Mutations in a minibinder designed against Gp148

Target, Gp148: MRGGVTLEKFQRVSKNDVVTMSFVGYDGVEFTMDLRIEMAMSEHTLNQCLLEQPGKYAWWATVYSDAKAVLEQEEFNLSILEAELGNEARDVIESQGGKATVANVKDYVLVQPQYKELKGSVIWWRGHVSKLKYVVGAFEQRSNSLAQLGAQLRADKKQV

Starting binder: SKEKREKKFKIQKKSNKEGKKTFFKILRLASKYMKRWEKIGDADDPELKKIGKKLDKEIKKFKREIKEERRELEEVDEQ

Here is the predicted structure of the unmutated complex.
């Protein structure tokens, strides 16, 4: 049967056919997420996948949106901190008899504990937000793939 | 002022540490939920419901932590 699609033909999922995305926790411990299992679909599960797709997408989009809001707040906080530390750097350098230059102001800011902490946080959040954006985009593609599978199955049934 | 900057730094450092911890727990719970769903495929599964409840709780906590940080920073600015 050439045009037909059965559960068994679509159901095969190899444990080694996994697309993984790694996350590094704040404690340095890595965990991985198996995106292929999350994106799995078949004729057998098509209707359930279609019913669940909006909820899964909305859930991941919400996590992405909340994480992105944190990142944007941290970037804003960093920009304010940079300005405050830059003013402090100019005052300190001039009080020591030096001339405040772009370079020595930058060097002063880069070594401040507050700057290192906040910059590290921005980098950490930016990395994870980027991974979440990829996940959300993958779910958008899954919606298209589910629609195409459904259309193919309907077309196959018309051919007797 | 330096005093306000030091107060904000302590708030931001604490909030950032807690936020990363909660966010990472959300991702771990999501991974567990997906692995269990793939194996069982039944929304009424007791373990899926348990993981889902934990996930909802942590998402609410994450949102609350974001709001609390904003309030604490605003209080410092108002001093």
């Amino acid at each position: 049967m050439r045009g037909g699609v059965t559960l068994e033909k679509f159901q095969r999922v190899s444990k080694n056919d996994v697309v993984t995305m790694s996350f590094v926790g704040y404690d340095g411990v890595e965990f991985t997420m198996d995106l292929r299992i999350e994106m799995a679909m078949s004729e057998h599960t098509l209707n359930q996948c279609l019913l669940e797709q909006p909820g899964k997408y909305a859930w991941w989009a919400t996590v992405y949106s909340d994480a992105k809001a944190v990142l944007e707040q941290e970037e804003f906080n960093l920009s304010i901190l940079e300005a405050e530390l830059g003013n402090e750097a100019r005052d300190v350098i001039e009080s020591q008899g030096g001339k405040a230059t772009v370079a020595n102001v930058k060097d002063y800011v880069l070594v401040q504990p507050q700057y290192k902490e906040l910059k590290g946080s921005v980098i950490w959040w930016r990395g994870h937000v980027s991974k979440l954006k990829y996940v959300v985009g993958a779910f958008e593609q899954r919606s298209n793939s589910l629609a195409q599978l459904g259309a193919q199955l309907r077309a196959d049934k018309k051919q007797v | 002022s330096k005093e306000k900057r030091e107060k904000k730094f302590k708030i931001q450092k604490k909030s950032n540490k807690e936020g990363k911890k909660t966010f990472f727990k959300i991702l771990r719970l999501a991974s567990k939920y997906m692995k269990r769903w793939e194996k069982i495929g039944d929304a009424d599964d007791p373990e899926l419901k348990k993981i889902g409840k934990k996930l909802d709780k942590e998402i609410k906590k994450f949102k609350r932590e974001i709001k609390e940080e904003r309030r604490e920073l605003e209080e410092v600015d108002e001093q």

All structures and outcomes here are computed by a prediction model, not measured, and may not reflect real binding.

Mutant 1. K20A has a likely negative binding outlook relative to the baseline, the best design so far and initially the starting binder. In the binder's first helix, K20 lies against target Y26, W124 and W125, whereas alanine reaches only W124. Lysine's long hydrocarbon stem probably provides useful cover for these aromatic rings. The baseline is retained.

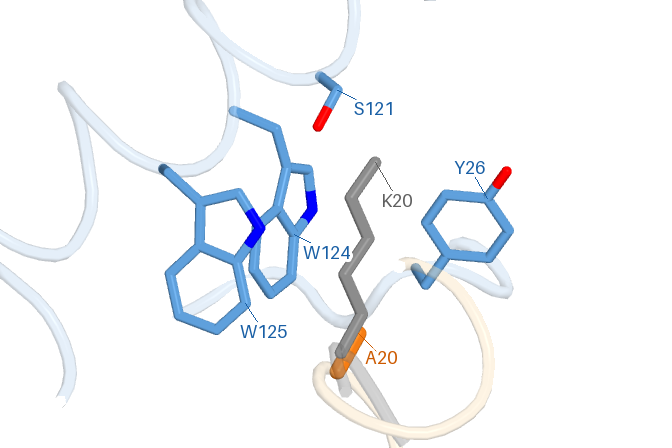
K20A beside target Y26, S121, W124 and W125, with the old side chain gray, the new one orange and target residues blue. Throughout, dashed lines are the polar contacts of just the one model drawn; some don't hold up in repeat predictions, and the text doesn't count them.

Mutant 2. F9W gives a predicted interface about as good as the baseline's. Both rings rest on target Q114, and tryptophan replaces packing against target E117 with a hydrogen bond. The exchange appears even, and F9 stays.

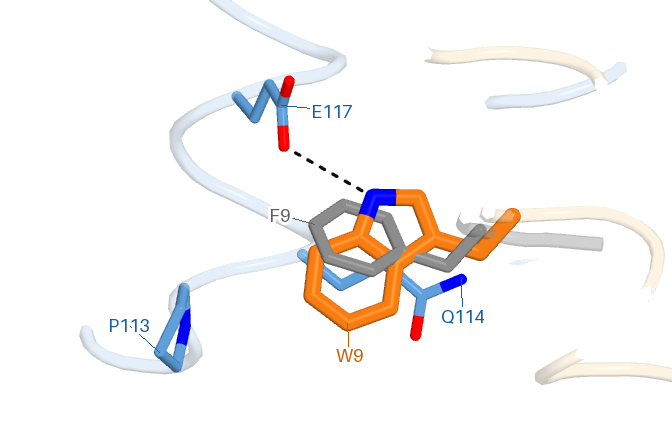
F9W with target P113, Q114 and E117.

Mutant 3. S31P counts as a loss for predicted binding. Serine only grazes target F31, T32 and M33, and proline is similarly loose against target M33 and E38. These contacts explain little, but proline lacks a backbone amide hydrogen and may distort the first helix. S31 stays.

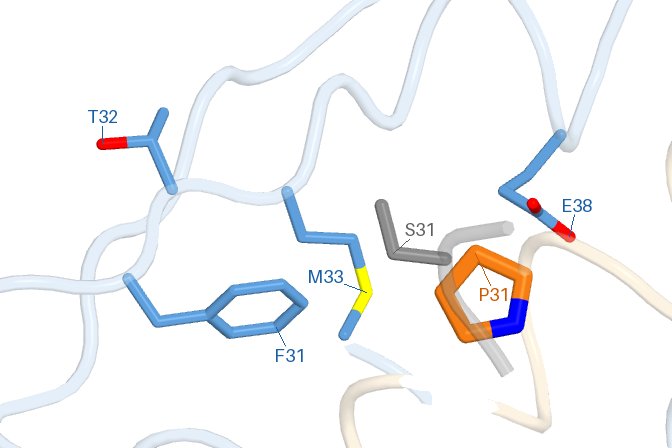
S31P with target F31, T32, M33 and E38.

Mutant 4. N16V, L27N, A30T and E38D together produce much looser predicted binding than the baseline, with no reliable placement on the target. Previously, binder N16 hydrogen-bonds to target S121 and W125, L27 contacts target F23, F31 and W60, A30 meets target W60, and E38 meets target I37. Removing hydrogen bonds while making an aromatic-facing position polar could be costly, but the individual effects are unresolved. None is kept.

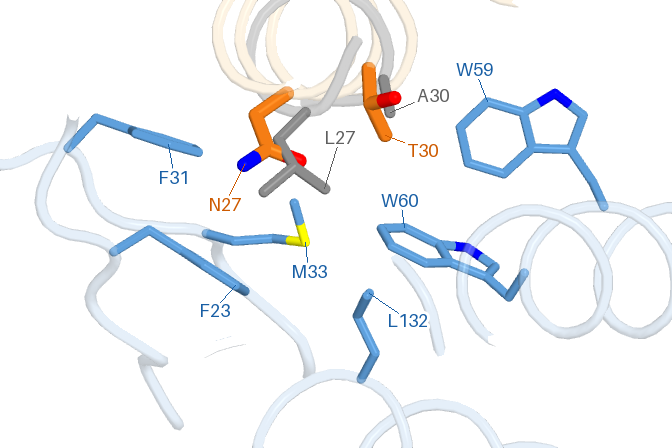
L27N and A30T overlaid on the baseline pose, near target F23, F31, W59 and W60.

Mutant 5. For the binder carrying F62Y, predicted association is disfavored relative to the baseline. From the second helix, F62 packs against target D66, V70 and W125; tyrosine keeps only the last two. Other contacts shift, and binder N16 loses its hydrogen bond to target S121. The added hydroxyl may fit this largely nonpolar site poorly. F62 stays.

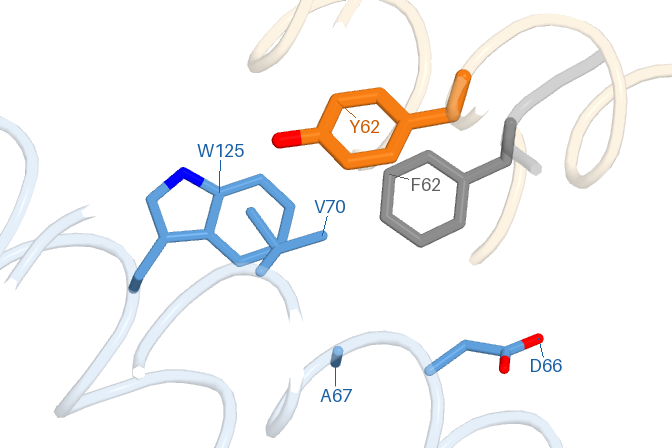
F62Y with target D66, A67, V70 and W125.

Mutant 6. F9H, K20Y, F23H and E38W amount to a large downgrade in predicted binding, leaving no dependable pose. In the baseline, binder F23 nestles among target V63, W124, W125, H128 and L132, a setting that should suit phenylalanine better than polar histidine. The other mutations alter contacts with target Q114, E117, Y26 and I37, among others, so the cause remains uncertain. All are discarded.

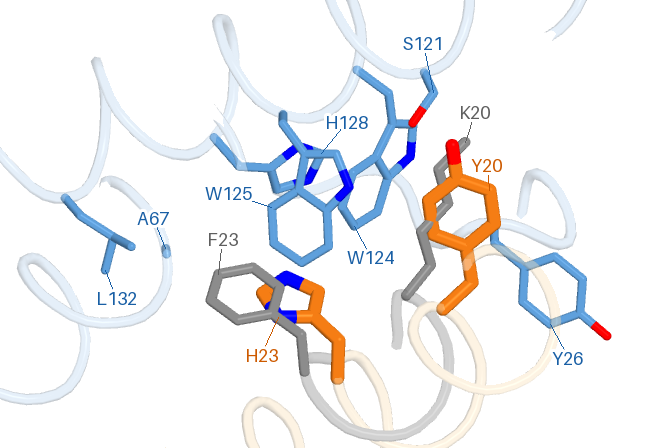
F23H and K20Y overlaid on the baseline pose, near target Y26, W124, W125, H128 and L132.

Mutant 7. The binding outlook for I66V is likely negative. Isoleucine in the second helix packs against target V70, which valine, one carbon smaller, scarcely reaches. This hydrophobic contact seems to need the extra length, and I66 stays.

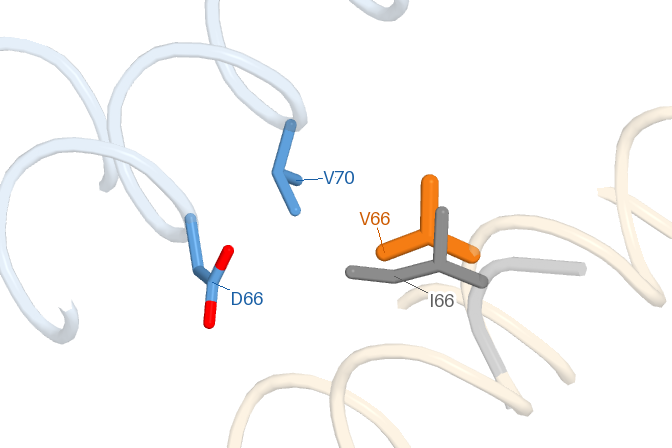
I66V with target D66 and V70.

Mutant 8. R5N gives a predicted interface far worse than the baseline's, and no trustworthy pose. Near the binder's N terminus, R5 lies along target L81 and E84 and forms a salt bridge with target E88. Short, neutral asparagine probably removes an anchor for which this baseline has no substitute. R5 stays.

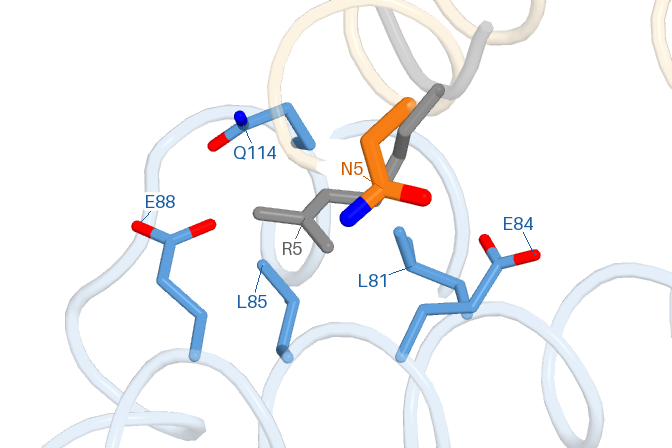
R5N with target L81, E84, L85 and E88.

Mutant 9. F62L is a loss for predicted binding. Leucine holds on to target V70 but gives up target D66 and W125. Taken with F62Y, this suggests that the site prefers a nonpolar ring with the reach of phenylalanine, which is retained.

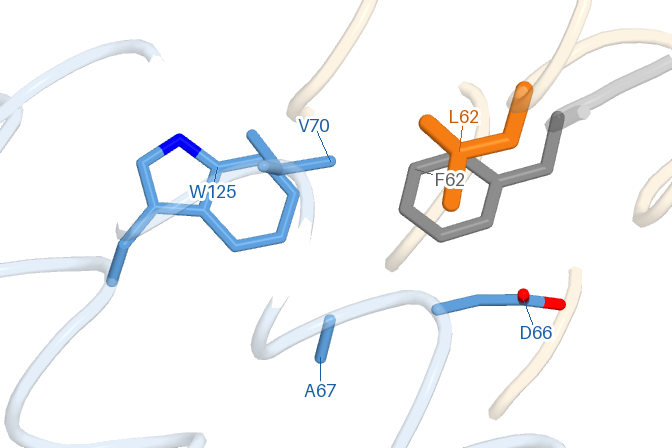
F62L with target D66, A67, V70 and W125.

Mutant 10. F9Y, K13I, R28N and G41T produce looser predicted binding than the baseline. Y9 keeps target Q114 but loses target E117, which I13 contacts as the lysine did. N28 hardly reaches target F31, where arginine packed. In the binder's loop, T41 loses glycine's faint contact with target Q48, and binder W37 also leaves that residue. Several small losses may add up, and the set is dropped.

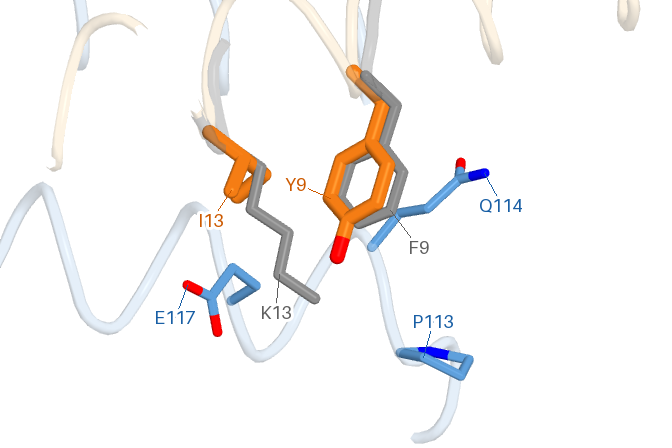
F9Y and K13I with target P113, Q114 and E117.

Mutant 11. With K2F, F23A, R28Y and L55I, predicted association is strongly disfavored, and the binder's placement is uncertain. In the baseline, K2 has no persistent partner, R28 rests on target F31 and L55 on target W59. Removing the F23 ring from beside target W124 and W125 is a plausible cause, although it is not tested alone. The baseline stands.

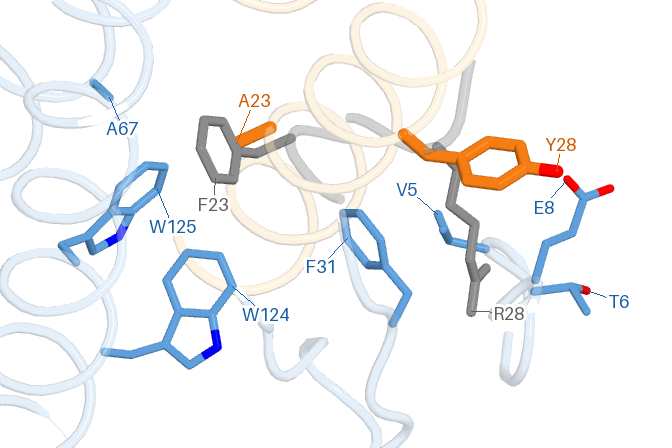
F23A and R28Y, with target residues including F31, A67, W124 and W125.

Mutant 12. R5L, F24V, S31N and W37I are a large downgrade in predicted binding, with no credible pose. Leucine cannot keep the salt bridge to target E88. The set also removes two rings, F24 from target F23, G25 and F31, and W37 from target Q48 and E52, while S31 had little contact to lose. Lost charge and lost bulk could both contribute. None is adopted.

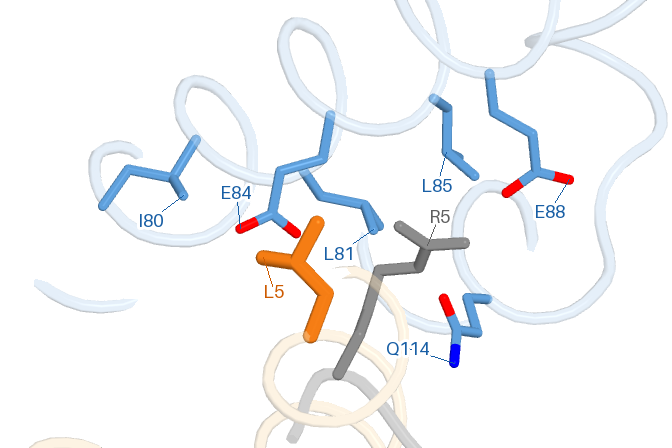
R5L overlaid on the baseline pose, near target L81, E84, L85 and E88.

Mutant 13. F23S, A30I, L55E and F62Y have a strongly negative predicted binding outlook and yield no reliable complex. Serine strips the ring from the site beside target W124 and W125, isoleucine adds branching next to target W60, and glutamate puts a charge where leucine covered target W59. F62Y is unfavorable alone, but the further decline cannot be assigned to one mutation. The baseline stands.

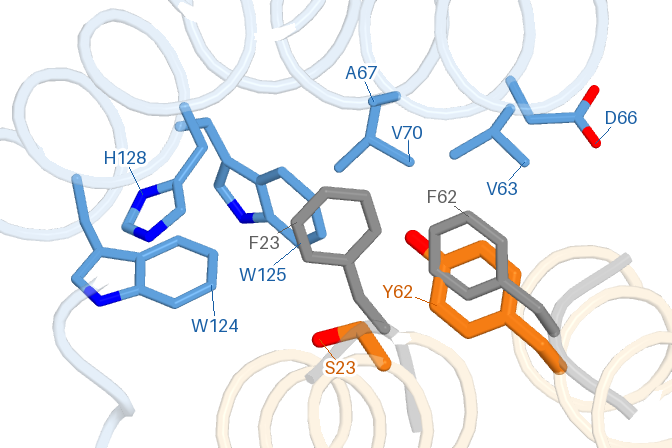
F23S and F62Y overlaid on the baseline pose, near target V63, V70, W124 and W125.

Mutant 14. R5K gives a much poorer predicted interface than the baseline, without a dependable pose. Lysine preserves the positive charge, so charge alone appears insufficient. Arginine's longer reach and broad guanidinium group may be what let it engage target E88 while lying on target L81 and E84. R5 stays.

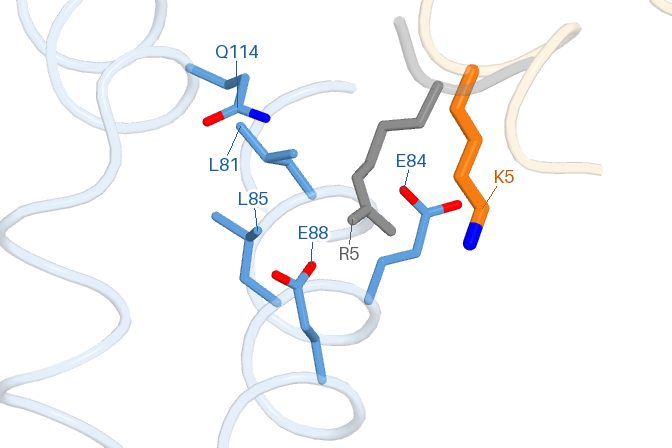
R5K with target L81, E84, L85 and E88.

Mutant 15. K2R, R5I, N16Q and K63Q are a large win for predicted binding. Position 2, previously unengaged, now forms the salt bridge to target E88 and hydrogen bonds to target Q112 and Q114, while I5 packs against target E84 and Q114. This handover may explain why R5 is now dispensable. The longer Q16 hydrogen-bonds to target E74 as well as W125, and Q63 adds a hydrogen bond to its packing on target D66. Binder K8 also gains a salt bridge to target E84. No mutation can be credited alone, and all four enter the new baseline.

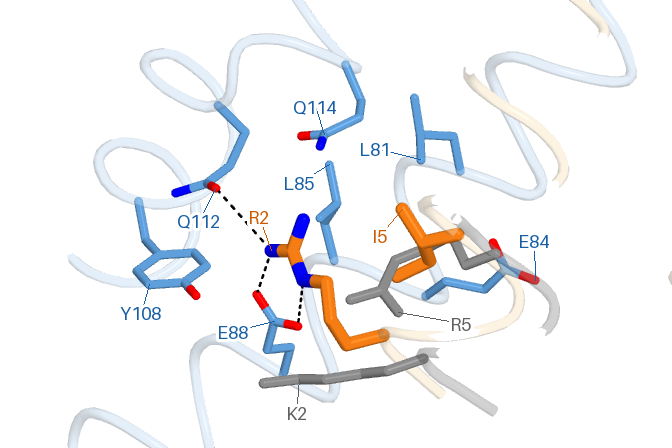
R5I and K2R with target E84, L85, E88, Q112 and Q114.

Mutant 16. A30L produces tighter predicted binding than the new baseline. Alanine touches only target W60, whereas leucine spans target W59 and W60, and neighboring binder S31 settles against target M33. The larger nonpolar side chain probably fills spare room beside the two indole rings. A30L is carried forward.

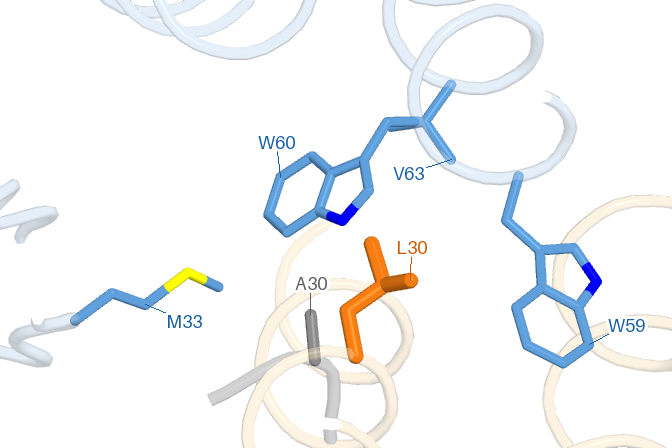
A30L with target M33, W59, W60 and V63.

Mutant 17. For the binder carrying I5N, K8L, D56L and R70L, predicted association is far less favorable, and no reliable pose emerges. Polar asparagine replaces an isoleucine packed on target E84, L85 and Q114. The leucines cannot reproduce the K8 salt bridge to target E84 or the hydrogen bonds from D56 to target W59 and from R70 to target Q73. Any of these could matter, and the baseline is kept.

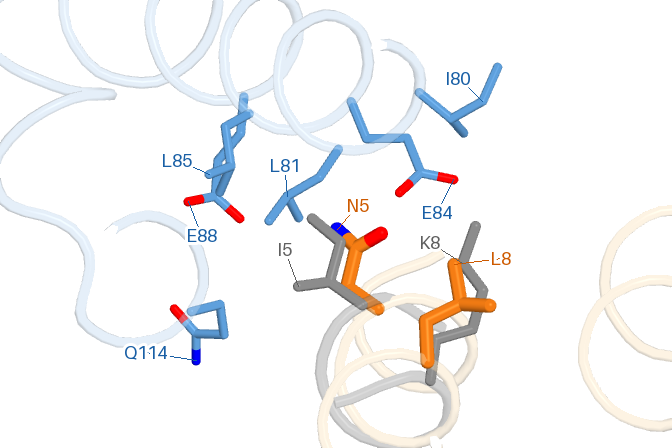
I5N and K8L overlaid on the baseline pose, near target L81, E84, L85 and Q114.

Mutant 18. R2E, L30V, E38M and R70Q represent a large downgrade in predicted binding, with the placement unresolved. Glutamate reverses the charge facing target E88, probably turning attraction into repulsion, and valine offers less reach toward target W59 and W60. Binder contacts from position 38 to target I37 and from 70 to target Q73 are also at stake. The effects are inseparable, and the set is dropped.

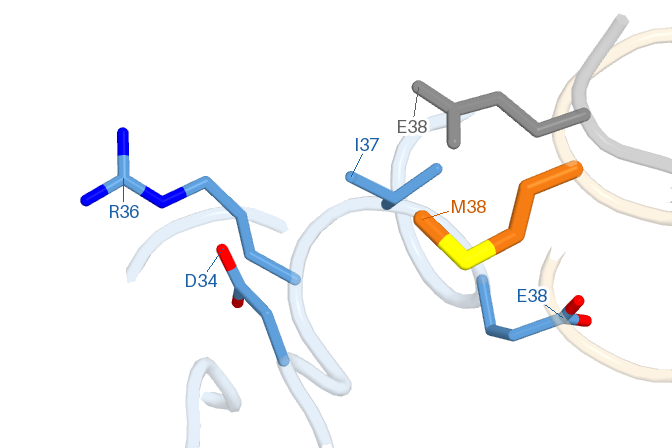
E38M overlaid on the baseline pose, near target D34, R36, I37 and E38.

The best design is mutant 16, which carries K2R, R5I, N16Q, A30L and K63Q. It has a confidently modeled interface and is predicted to bind far better than the starting binder.

Final binder: SREKIEKKFKIQKKSQKEGKKTFFKILRLLSKYMKRWEKIGDADDPELKKIGKKLDKEIKKFQREIKEERRELEEVDEQ

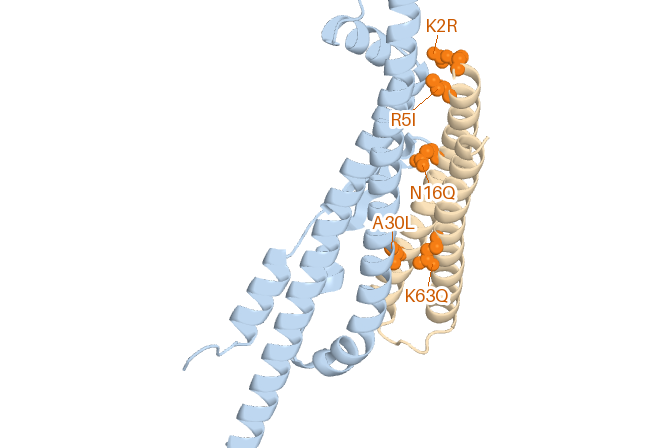
The final complex, with the target pale blue, the binder pale orange and side chains that differ from the start as orange spheres.

Against Gp148, the predictions favor broad hydrophobic coverage of the target's aromatic residues. Binder F23 and F62 supply nonpolar rings around target W125, K20 lays a long stem over target Y26, W124 and W125, and L30 spans target W59 and W60. I66 provides the length to reach target V70. Binder F24 and L27 cover target F23, although neither is tested alone. Position 9 accepts either phenylalanine or tryptophan.

Around this core, the predictions favor an arginine within reach of target E88, either at binder position 5 or at position 2 alongside I5. The best design also places K8 against target E84 and hydrogen-bonding glutamines at 16 and 63, though their separate contributions are unknown.

The predictions disfavor shortening binder residues 20 and 66, tyrosine or leucine at 62, proline at 31, and removing the arginine partner of target E88 without a replacement. Small or polar residues at binder position 23 also appear best avoided, on the weaker evidence of combined mutations.